Biochemist: A loop phenylalanine, set between an arginine and an aspartate, stands out at this site on adenylate kinase from an unclassified Richelia.

The target sequence is: MPLNQILLFGTPGSGKSTLAKTVAATTDITYISMSQLIQDEVTSLSVLGSEIKYYQDNMLSYPPLLLHPIVEKVITEYRGVSFILDSYPKNWGEVKTLQEVVGTNNFNFSHLIELHLNHEQAQERIKERISESSNKEKPARFDDKPEIVVERIRRYESEIRPLINECQSFCKESFEIDSSLTRREVYLNFLAILETN

The starting nanobody, numbered sequentially along its chain, is: QVKLQQSGGGLVQPGGSLRLSCAASESIFSYFAAGWYRQAPGNQRELVATINTDGSTHYADSVKGRFTISRDNAKNTVYLQMNNLEPGDTAVYYCNLAYNYEDDPNLDYWGQGTQVTVSS

A model of the two together, with the target as the first chain:
């Protein structure tokens, strides 16, 4: 039985986490957030969690291999189920760690999927989000400021998109989804990709 | 784009003092944690001190009691007061602003570096 084991990327403003959670709520696919797994480790007060907390508290980048046990646990424990891995990798060191884990475990993701927006589309999507906040009594986020929005998009384009090309080597197939479409259209396109598995 | 401009530094005798400054070009400075790092020739860059948005601080053991990090959000500036300097403090000092995201690349910015030399 083919499994849908998905490495997920998305431009800022694409609604990546919302889509992933919606898919998990409507299918048998498990949503796995690396950032949540890291936080769970920290709150468990394990030796690893304490090491991670040291880096978080001091605003330090994690050493490349610090997250290896968490990533290996994902690959080994979820090998028999469909899942979406979100929030990982985010830099070249993490790509190298993932390559080592998948190689050691003889594993390949079934899909690499990027929810794609170009620079202008991403700015527009975030602008829409800001407009919606102004109409609701929600506080504006610090990172909704125009100069920060531009920087988030620029860093994604310069730091994440090159990683996607490298990650394809341990994924069976790779896809982009035009995330300028409606949320419903993006969801249906996502499901259509999985049907070809 | 946020730019960091460093000032201060120079040559000083052991036991002397220096104050480093790092000014950010944008008013968003107050949202960032700030820090000072240093790198001596042939060594990796190492943390010296950090100051979070709530004013809490952390220091490397080698500088505790001698160095003080502070910030002035109105001036978008982070400072490092260095007292009782030792030859082992000789390095290029870099300021850093950091904001960590869970799902996106972190925002971080680095100053150009300032040489501090402690020699008798």
């Amino acid at each position: 039985m083919p499994l849908n084991q998905i490495l997920l990327f998305g431009t800022p403003g694409s609604g990546k986490s919302t889509l992933a959670k919606t898919v998990a709520a409507t299918t048998d696919i498990t949503y796995i957030s690396m950032s949540q797994l890291i936080q769970d480790e920290v709150t468990s007060l394990s030796v690893l969690g304490s090491e991670i907390k040291y880096y978080q508290d001091n605003m330090l980048s994690y050493p490349p291999l610090l997250l290896h046990p968490i990533v290996e646990k994902v690959i080994t424990e979820y090998r028999g189920v469909s899942f979406i891995l979100d929030s990982y990798p985010k830099n070249w060191g993490e790509v190298k760690t993932l390559q080592e884990v998948v190689g050691t475990n003889n594993f390949n993701f079934s899909h690499l999927i990027e929810l794609h927006l170009n620079h202008e589309q991403a700015q527009e999507r975030i602008k829409e989000r800001i407009s919606e906040s102004s109409n609701k009594e929600k506080p504006a986020r610090f990172d909704d400021k125009p100069e920060i929005v531009v920087e988030r998009i620029r860093r994604y384009e310069s730091e994440i998109r090159p990683l996607i090309n490298e990650c394809q080597s341990f994924c069976k197939e790779s896809f982009e989804i035009d995330s300028s479409l409606t949320r419903r259209e993006v969801y249906l396109n996502f499901l259509a990709i999985l049907e070809t598995n | 784009q946020v730019k960091l401009q460093q000032s201060g530094g120079g040559l000083v005798q052991p036991g002397g003092s220096l104050r480093l400054s790092c000014a950010a070009s944008e008013s968003i400075f107050s949202y960032f944690a700030a820090g000072w790092y240093r790198q001596a020739p042939g060594n990796q860059r190492e943390l010296v001190a950090t100051i979070n948005t709530d004013g809490s601080t952390h220091y490397a053991d080698s500088v505790k009691g001698r160095f003080t990090i502070s910030r002035d959000n109105a001036k978008n500036t982070v400072y490092l007061q260095m007292n009782n300097l030792e030859p082992g403090d000789t390095a290029v000092y870099y300021c850093n602003l950091a904001y960590n995201y869970e799902d996106d690349p972190n925002l971080d910015y680095w100053g150009q570096g300032t040489q501090v030399t402690v020699s008798s």

How are its variants judged?

Structural biologist: Each is compared with the running best, initially the starting nanobody. Structures and outcomes alike come from prediction, not measurement.

Biochemist: The first trial combines A33S in CDR1 with N106Y and D108N in CDR3. A33 rests on target M59, N106 grazes K90 and R155, and D108 forms a salt bridge with R155.

Structural biologist: Computed binding goes down sharply, with no reliable pose. Losing the salt bridge may contribute, but the substitutions cannot be separated.

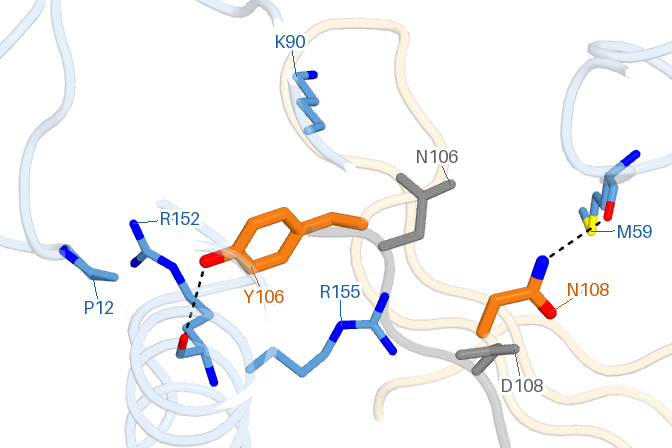
N106Y and D108N near target K90 and R155, with old side chains gray, new ones orange and target residues blue. The close-ups each come from a single predicted structure, whose polar contacts are dashed; a bond that most other predictions lack is treated as absent in the text.

Biochemist: What about I28Y in CDR1 with Y101Q and Y109Q in CDR3? I28 touches target K145 and I148, and Y109 touches E151. Y101 packs against D143 and R152, hydrogen-bonding to D143 and, through a backbone link, K90.

Structural biologist: The variant badly underperforms in silico. Its placement is uncertain, though glutamines may poorly replace broad aromatic surfaces.

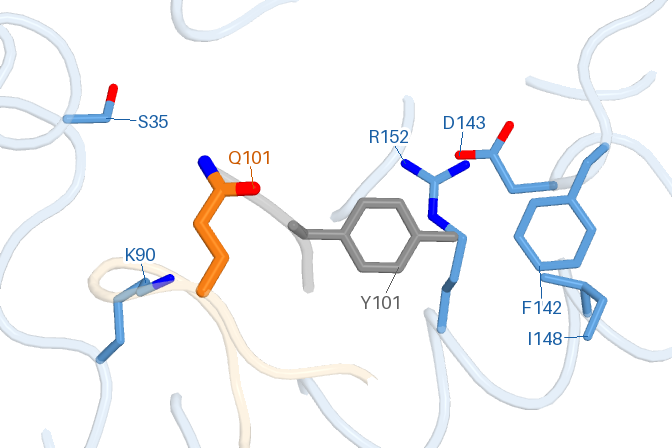
Y101Q overlaid on the earlier pose, near target D143 and R152.

Biochemist: Next come D104G and Y109L in CDR3. D104 has a salt bridge to target R152 and a backbone hydrogen bond with K90; Y109 meets E151.

Structural biologist: The modelled interface deteriorates greatly, leaving no dependable pose. Glycine removes a charge and may loosen the loop.

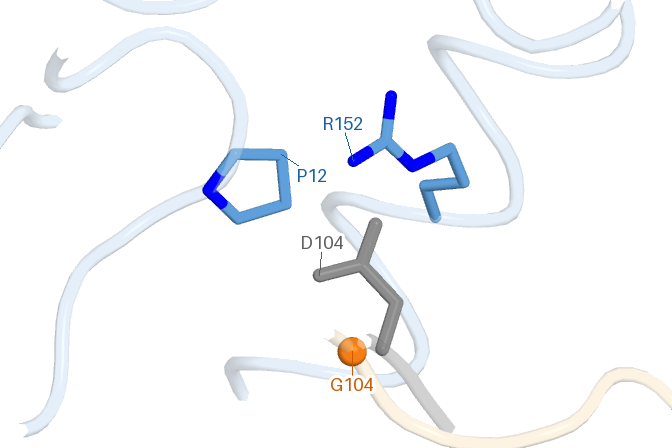
D104G near target P12 and R152.

Biochemist: And D104G with T50D in CDR2? The threonine only brushes target N58.

Structural biologist: This pair is predicted to impair binding. The pose is again uncertain. Two losses sharing D104G suggest that the aspartate matters, without isolating it.

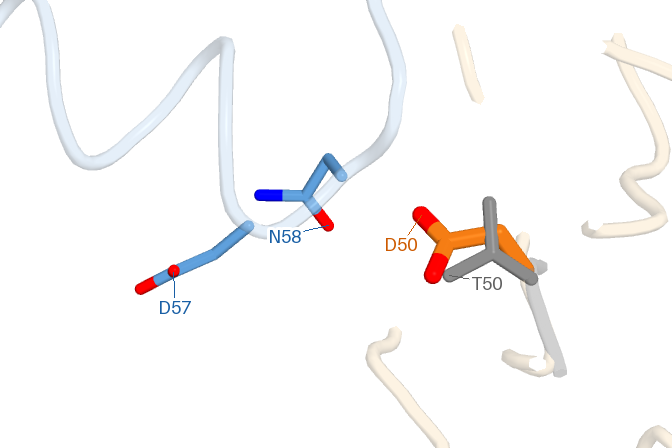
T50D near target D57 and N58.

Biochemist: Y99D and L107Y change CDR3, where Y99 lies against target F142, and L107 against I148 and E151.

Structural biologist: Computed binding goes down steeply. No trustworthy pose emerges, but a carboxylate would plausibly suit the phenylalanine's surroundings poorly.

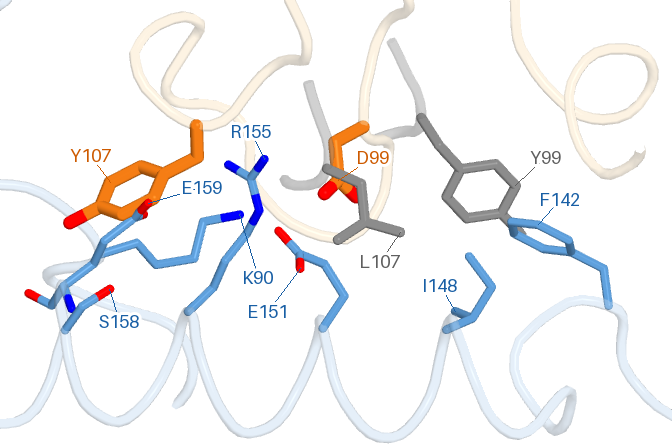
L107Y and Y99D overlaid on the earlier pose, near target F142, I148 and E151.

Biochemist: How about Y101W, D103T and D108K? Y101 contacts target K90, D143 and R152, and D108 pairs with R155. D103 hydrogen-bonds to S87, near the like-charged D86.

Structural biologist: They underperform in silico, without a credible pose. Lysine facing R155 could turn attraction into repulsion.

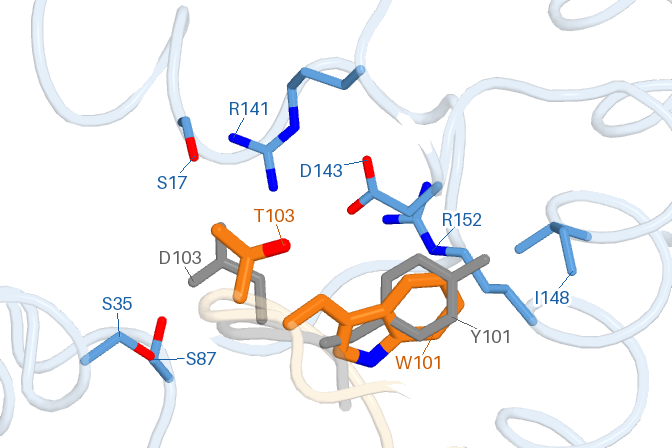
Y101W and D103T near target S87, D143 and R152.

Biochemist: The next trial pairs I28L with N52D in CDR2. I28 touches target K145 and I148, while N52 skims M59.

Structural biologist: The modelled interface deteriorates severely. With no settled pose, contacts cannot explain why.

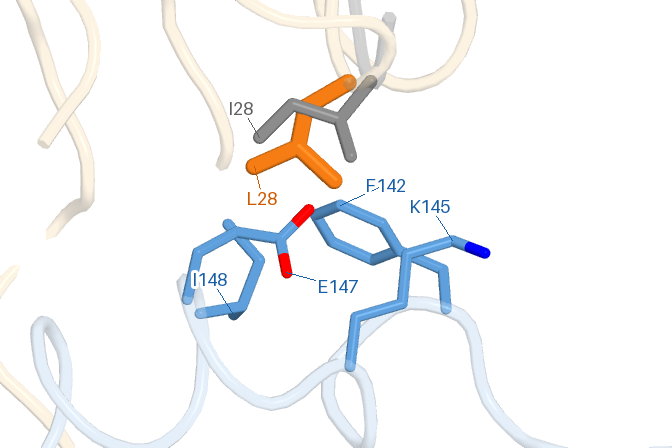
I28L overlaid on the earlier pose, near target K145 and I148.

Biochemist: Consider Y101M, P105N and Y109R. Y101 sits against target D143 and R152, P105 against R155 and I160, and Y109 against E151.

Structural biologist: These are predicted to impair binding greatly. The geometry is unresolved, though polar asparagine may be a poor neighbour for I160.

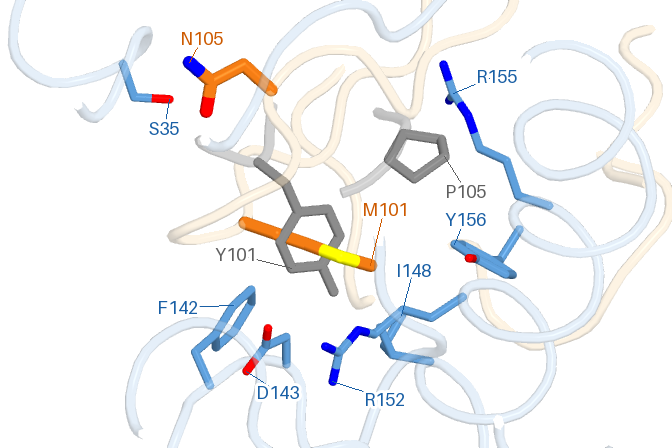
Y101M and P105N near target D143, R152 and R155.

Biochemist: What of Y99F, Y101L and Y109F? These tyrosines meet target F142, the D143 and R152 pair, and E151, respectively.

Structural biologist: Computed binding is essentially unchanged, so the starting design stays. Both phenylalanines keep their partners, and F99 adds D143. L101 loses the hydrogen bond to D143 but retains its packing and K90 link. The hydroxyls seem dispensable in this combination.

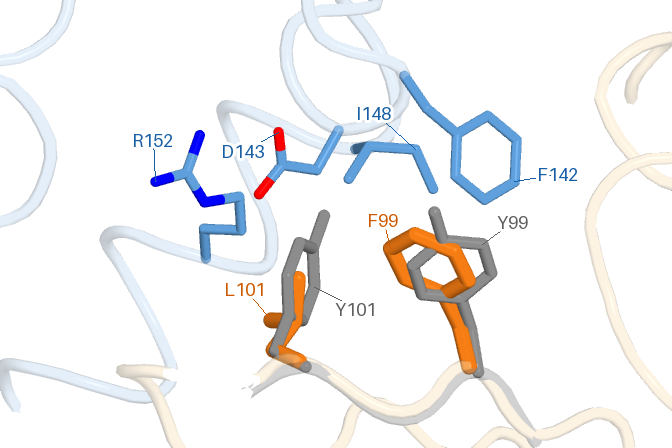
Y101L and Y99F near target F142, D143 and R152.

Biochemist: Then E102P and P105V in CDR3? E102 touches target S35 and has a backbone hydrogen bond with K90; P105 contacts R155 and I160.

Structural biologist: Computed binding goes up, making this the running best. P102 gives up S35 but keeps K90. V105 adds R152 to its packing, as does binder L107, and binder N106 hydrogen-bonds to K90. Moving the proline may shape the loop more favorably, though neither substitution is tested alone.

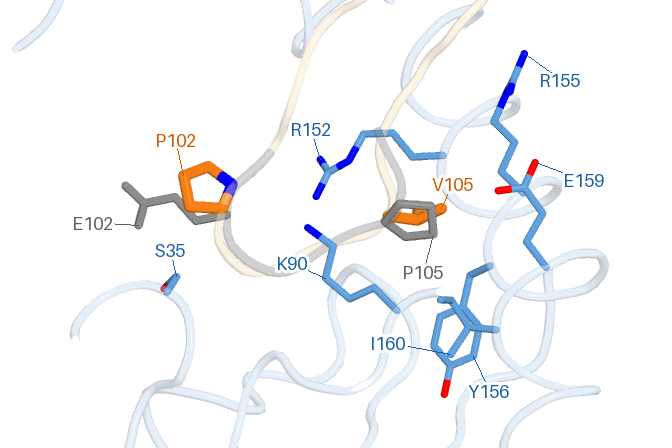
P105V and E102P near target K90, R152, R155 and I160.

Biochemist: On that background, what about H58N in CDR2 with D104H? Binder H58 touches target Y54 and hydrogen-bonds to target N58; D104 pairs with R152.

Structural biologist: The variant underperforms in silico. The new asparagine keeps target N58 but loses Y54. H104 still hydrogen-bonds to R152, yet without a salt bridge, again hinting that negative charge helps here.

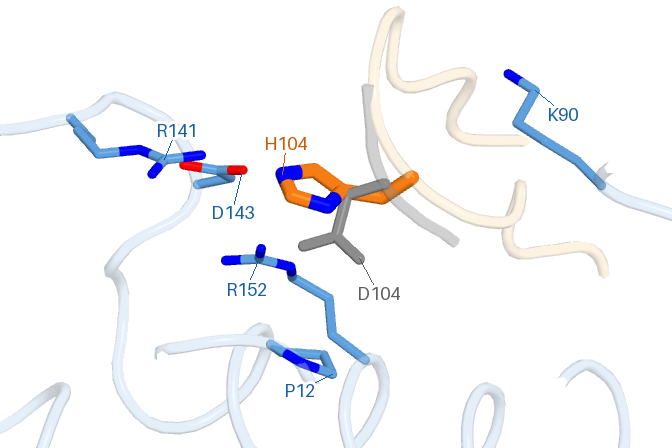
D104H near target K90 and R152.

Biochemist: Now A98L, Y99L and N100R, in CDR3. Y99 touches target F142, while the other two have no lasting contact.

Structural biologist: The modelled interface improves, and all three join the running best. L98 packs against target M59 and L60, and L99 meets I148. R100 lies against Y62 and hydrogen-bonds to the L60 backbone. Longer side chains probably help by reaching this hydrophobic loop, though the credit is shared.

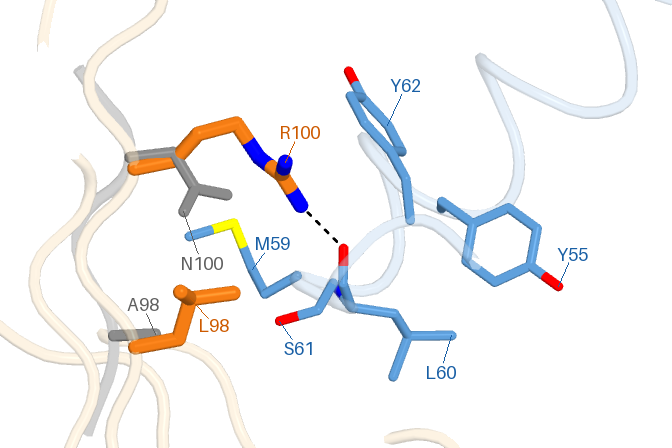
N100R and A98L near target M59, L60 and Y62.

Biochemist: How do Y31E in CDR1, T50K and D108V fare? Y31 covers target F142, K145 and I148, T50 grazes N58 and L60, and D108 pairs with R155.

Structural biologist: Computed binding goes down substantially. E31 gains a salt bridge to K145 but loses F142, K50 reaches target D57 and M59, and V108 keeps only the backbone bond with R155. The additions apparently cannot repay the lost packing and charge pairing.

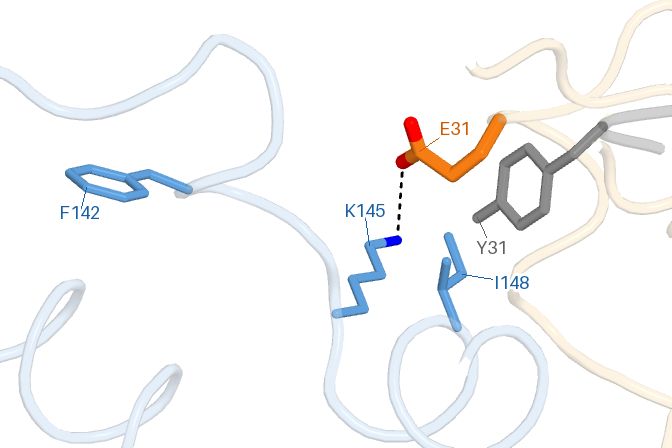
Y31E near target F142, K145 and I148.

Biochemist: And T50G, Y101R and D108E? T50 is barely engaged, Y101 contacts target K90, D143 and R152, and D108 bridges to R155.

Structural biologist: The set is predicted to impair binding. G50 has no stable partner. R101 forms a salt bridge with D143 but approaches target R141 and R152, which may repel it. E108 hydrogen-bonds to S61 and loses the R155 salt bridge despite keeping its charge.

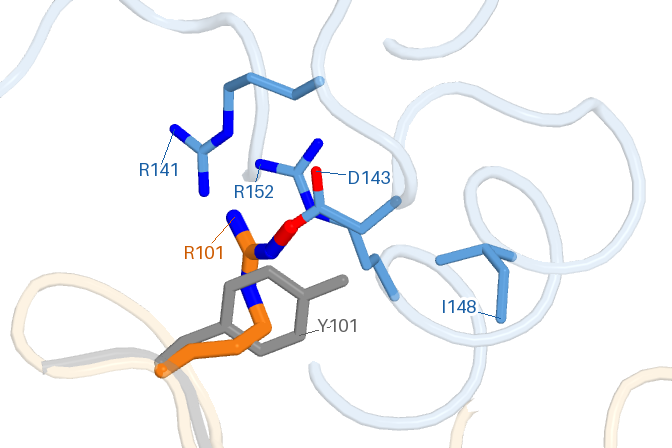
Y101R near target R141, D143 and R152.

Biochemist: Suppose Y101R comes with L98V, replacing the leucine against target M59 and L60?

Structural biologist: That underperforms in silico too. V98 scarcely reaches M59, while R101 pairs with D143 close to target R129 and R141. Shorter reach and repulsion are both plausible costs.

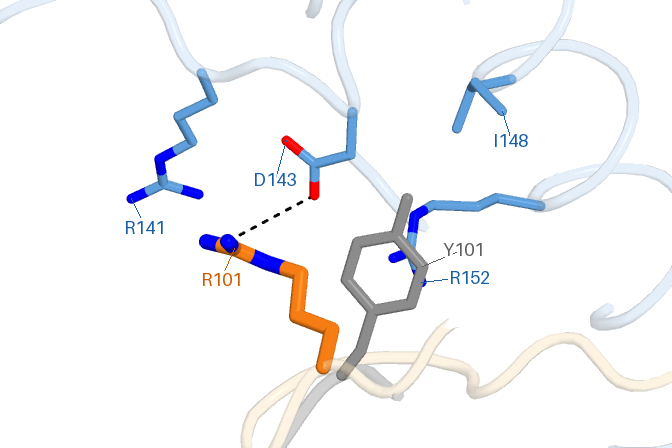
Y101R beside target R141, D143 and R152.

Biochemist: What about H58N, Y101N and D108N? Binder H58 contacts target Y54 and N58, Y101 packs against D143 and R152, and D108 pairs with R155.

Structural biologist: The modelled interface deteriorates. N101 keeps its hydrogen bonds but sheds its packing, whereas the earlier leucine kept the packing, so bulk may matter more. The Y54 contact and R155 salt bridge also vanish, which blurs the blame.

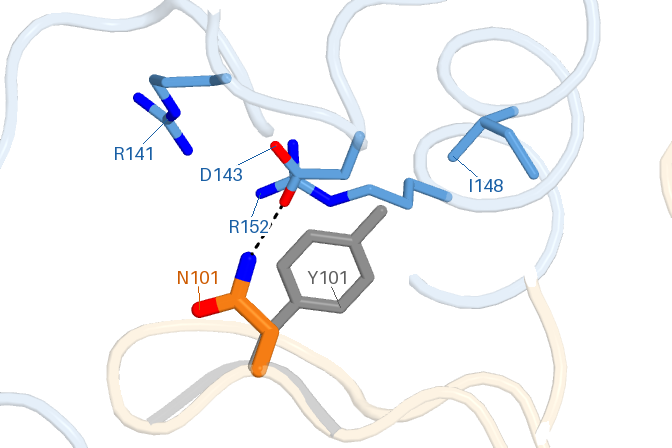
Y101N near target D143 and R152.

Biochemist: Then L98A and N106Q? L98 rests on target M59 and L60, while N106 only brushes K90 and R155.

Structural biologist: Computed binding goes down a long way. A98 hardly meets M59, Q106 just grazes R155, and binder L47 and R100 lose L60 and Y62, respectively. As with valine, a smaller residue at 98 seems unable to support this patch, though both results involve another substitution.

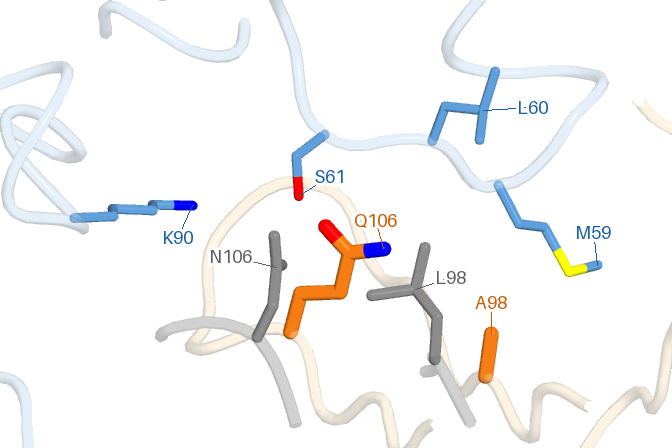
L98A and N106Q near target M59, L60 and K90.

Biochemist: And Y101H with L107F? Y101 contacts target K90, D143 and R152, and L107 lies along E151, R152 and R155.

Structural biologist: The pair is predicted to impair binding severely. H101 keeps K90 but trades D143 and R152 for F142. F107 adds I148, while binder F32 loses it. Lost packing at 101 or crowding at 107 could be responsible.

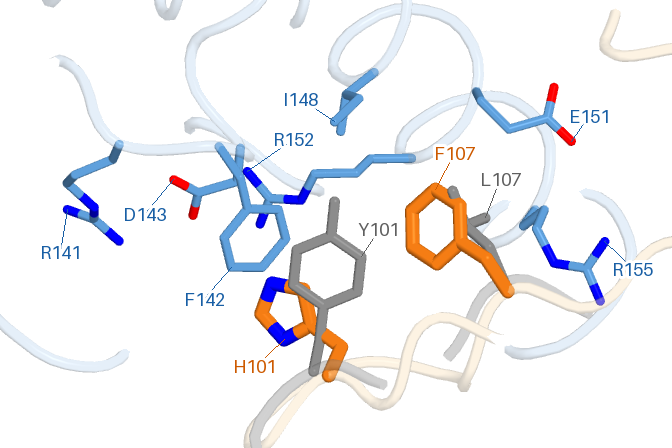
Y101H and L107F near target F142, D143, I148 and R152.

Biochemist: Which design comes out best overall?

Structural biologist: The one carrying A98L, Y99L, N100R, E102P and P105V. It far outperforms the start in silico, with a confidently predicted interface.

Its sequence is: QVKLQQSGGGLVQPGGSLRLSCAASESIFSYFAAGWYRQAPGNQRELVATINTDGSTHYADSVKGRFTISRDNAKNTVYLQMNNLEPGDTAVYYCNLLLRYPDDVNLDYWGQGTQVTVSS

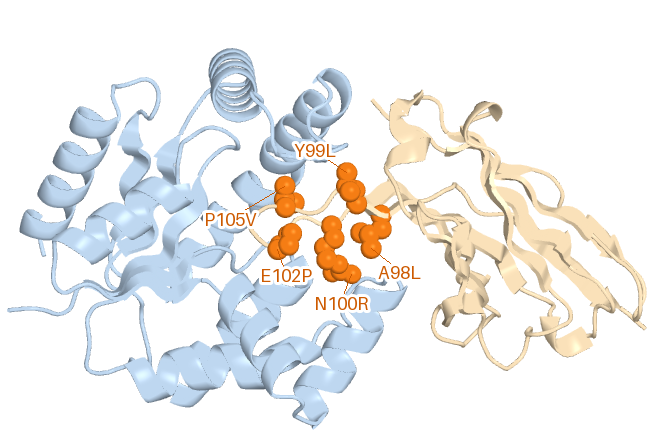
The final complex, with target pale blue, binder pale orange and side chains that differ from the start as orange spheres.

Biochemist: So what does this target want from a binder?

Structural biologist: The predictions favor a CDR3 that combines hydrophobic packing with well-placed charges. Binder L98 and R100 engage the target loop from M59 to Y62, while Y31 and L99 cover the region around F142 and I148. Position 101 suits tyrosine, or possibly leucine, against target D143 and R152. P102 keeps a backbone link with target K90, V105 and L107 pack along the helix bearing R155, and aspartates at 104 and 108 pair with target R152 and R155.

The predictions argue against shrinking 98, putting positive or small polar residues at 101, or replacing either aspartate, even with glutamate at 108. Because the substitutions always come in groups, each single-position preference remains an inference.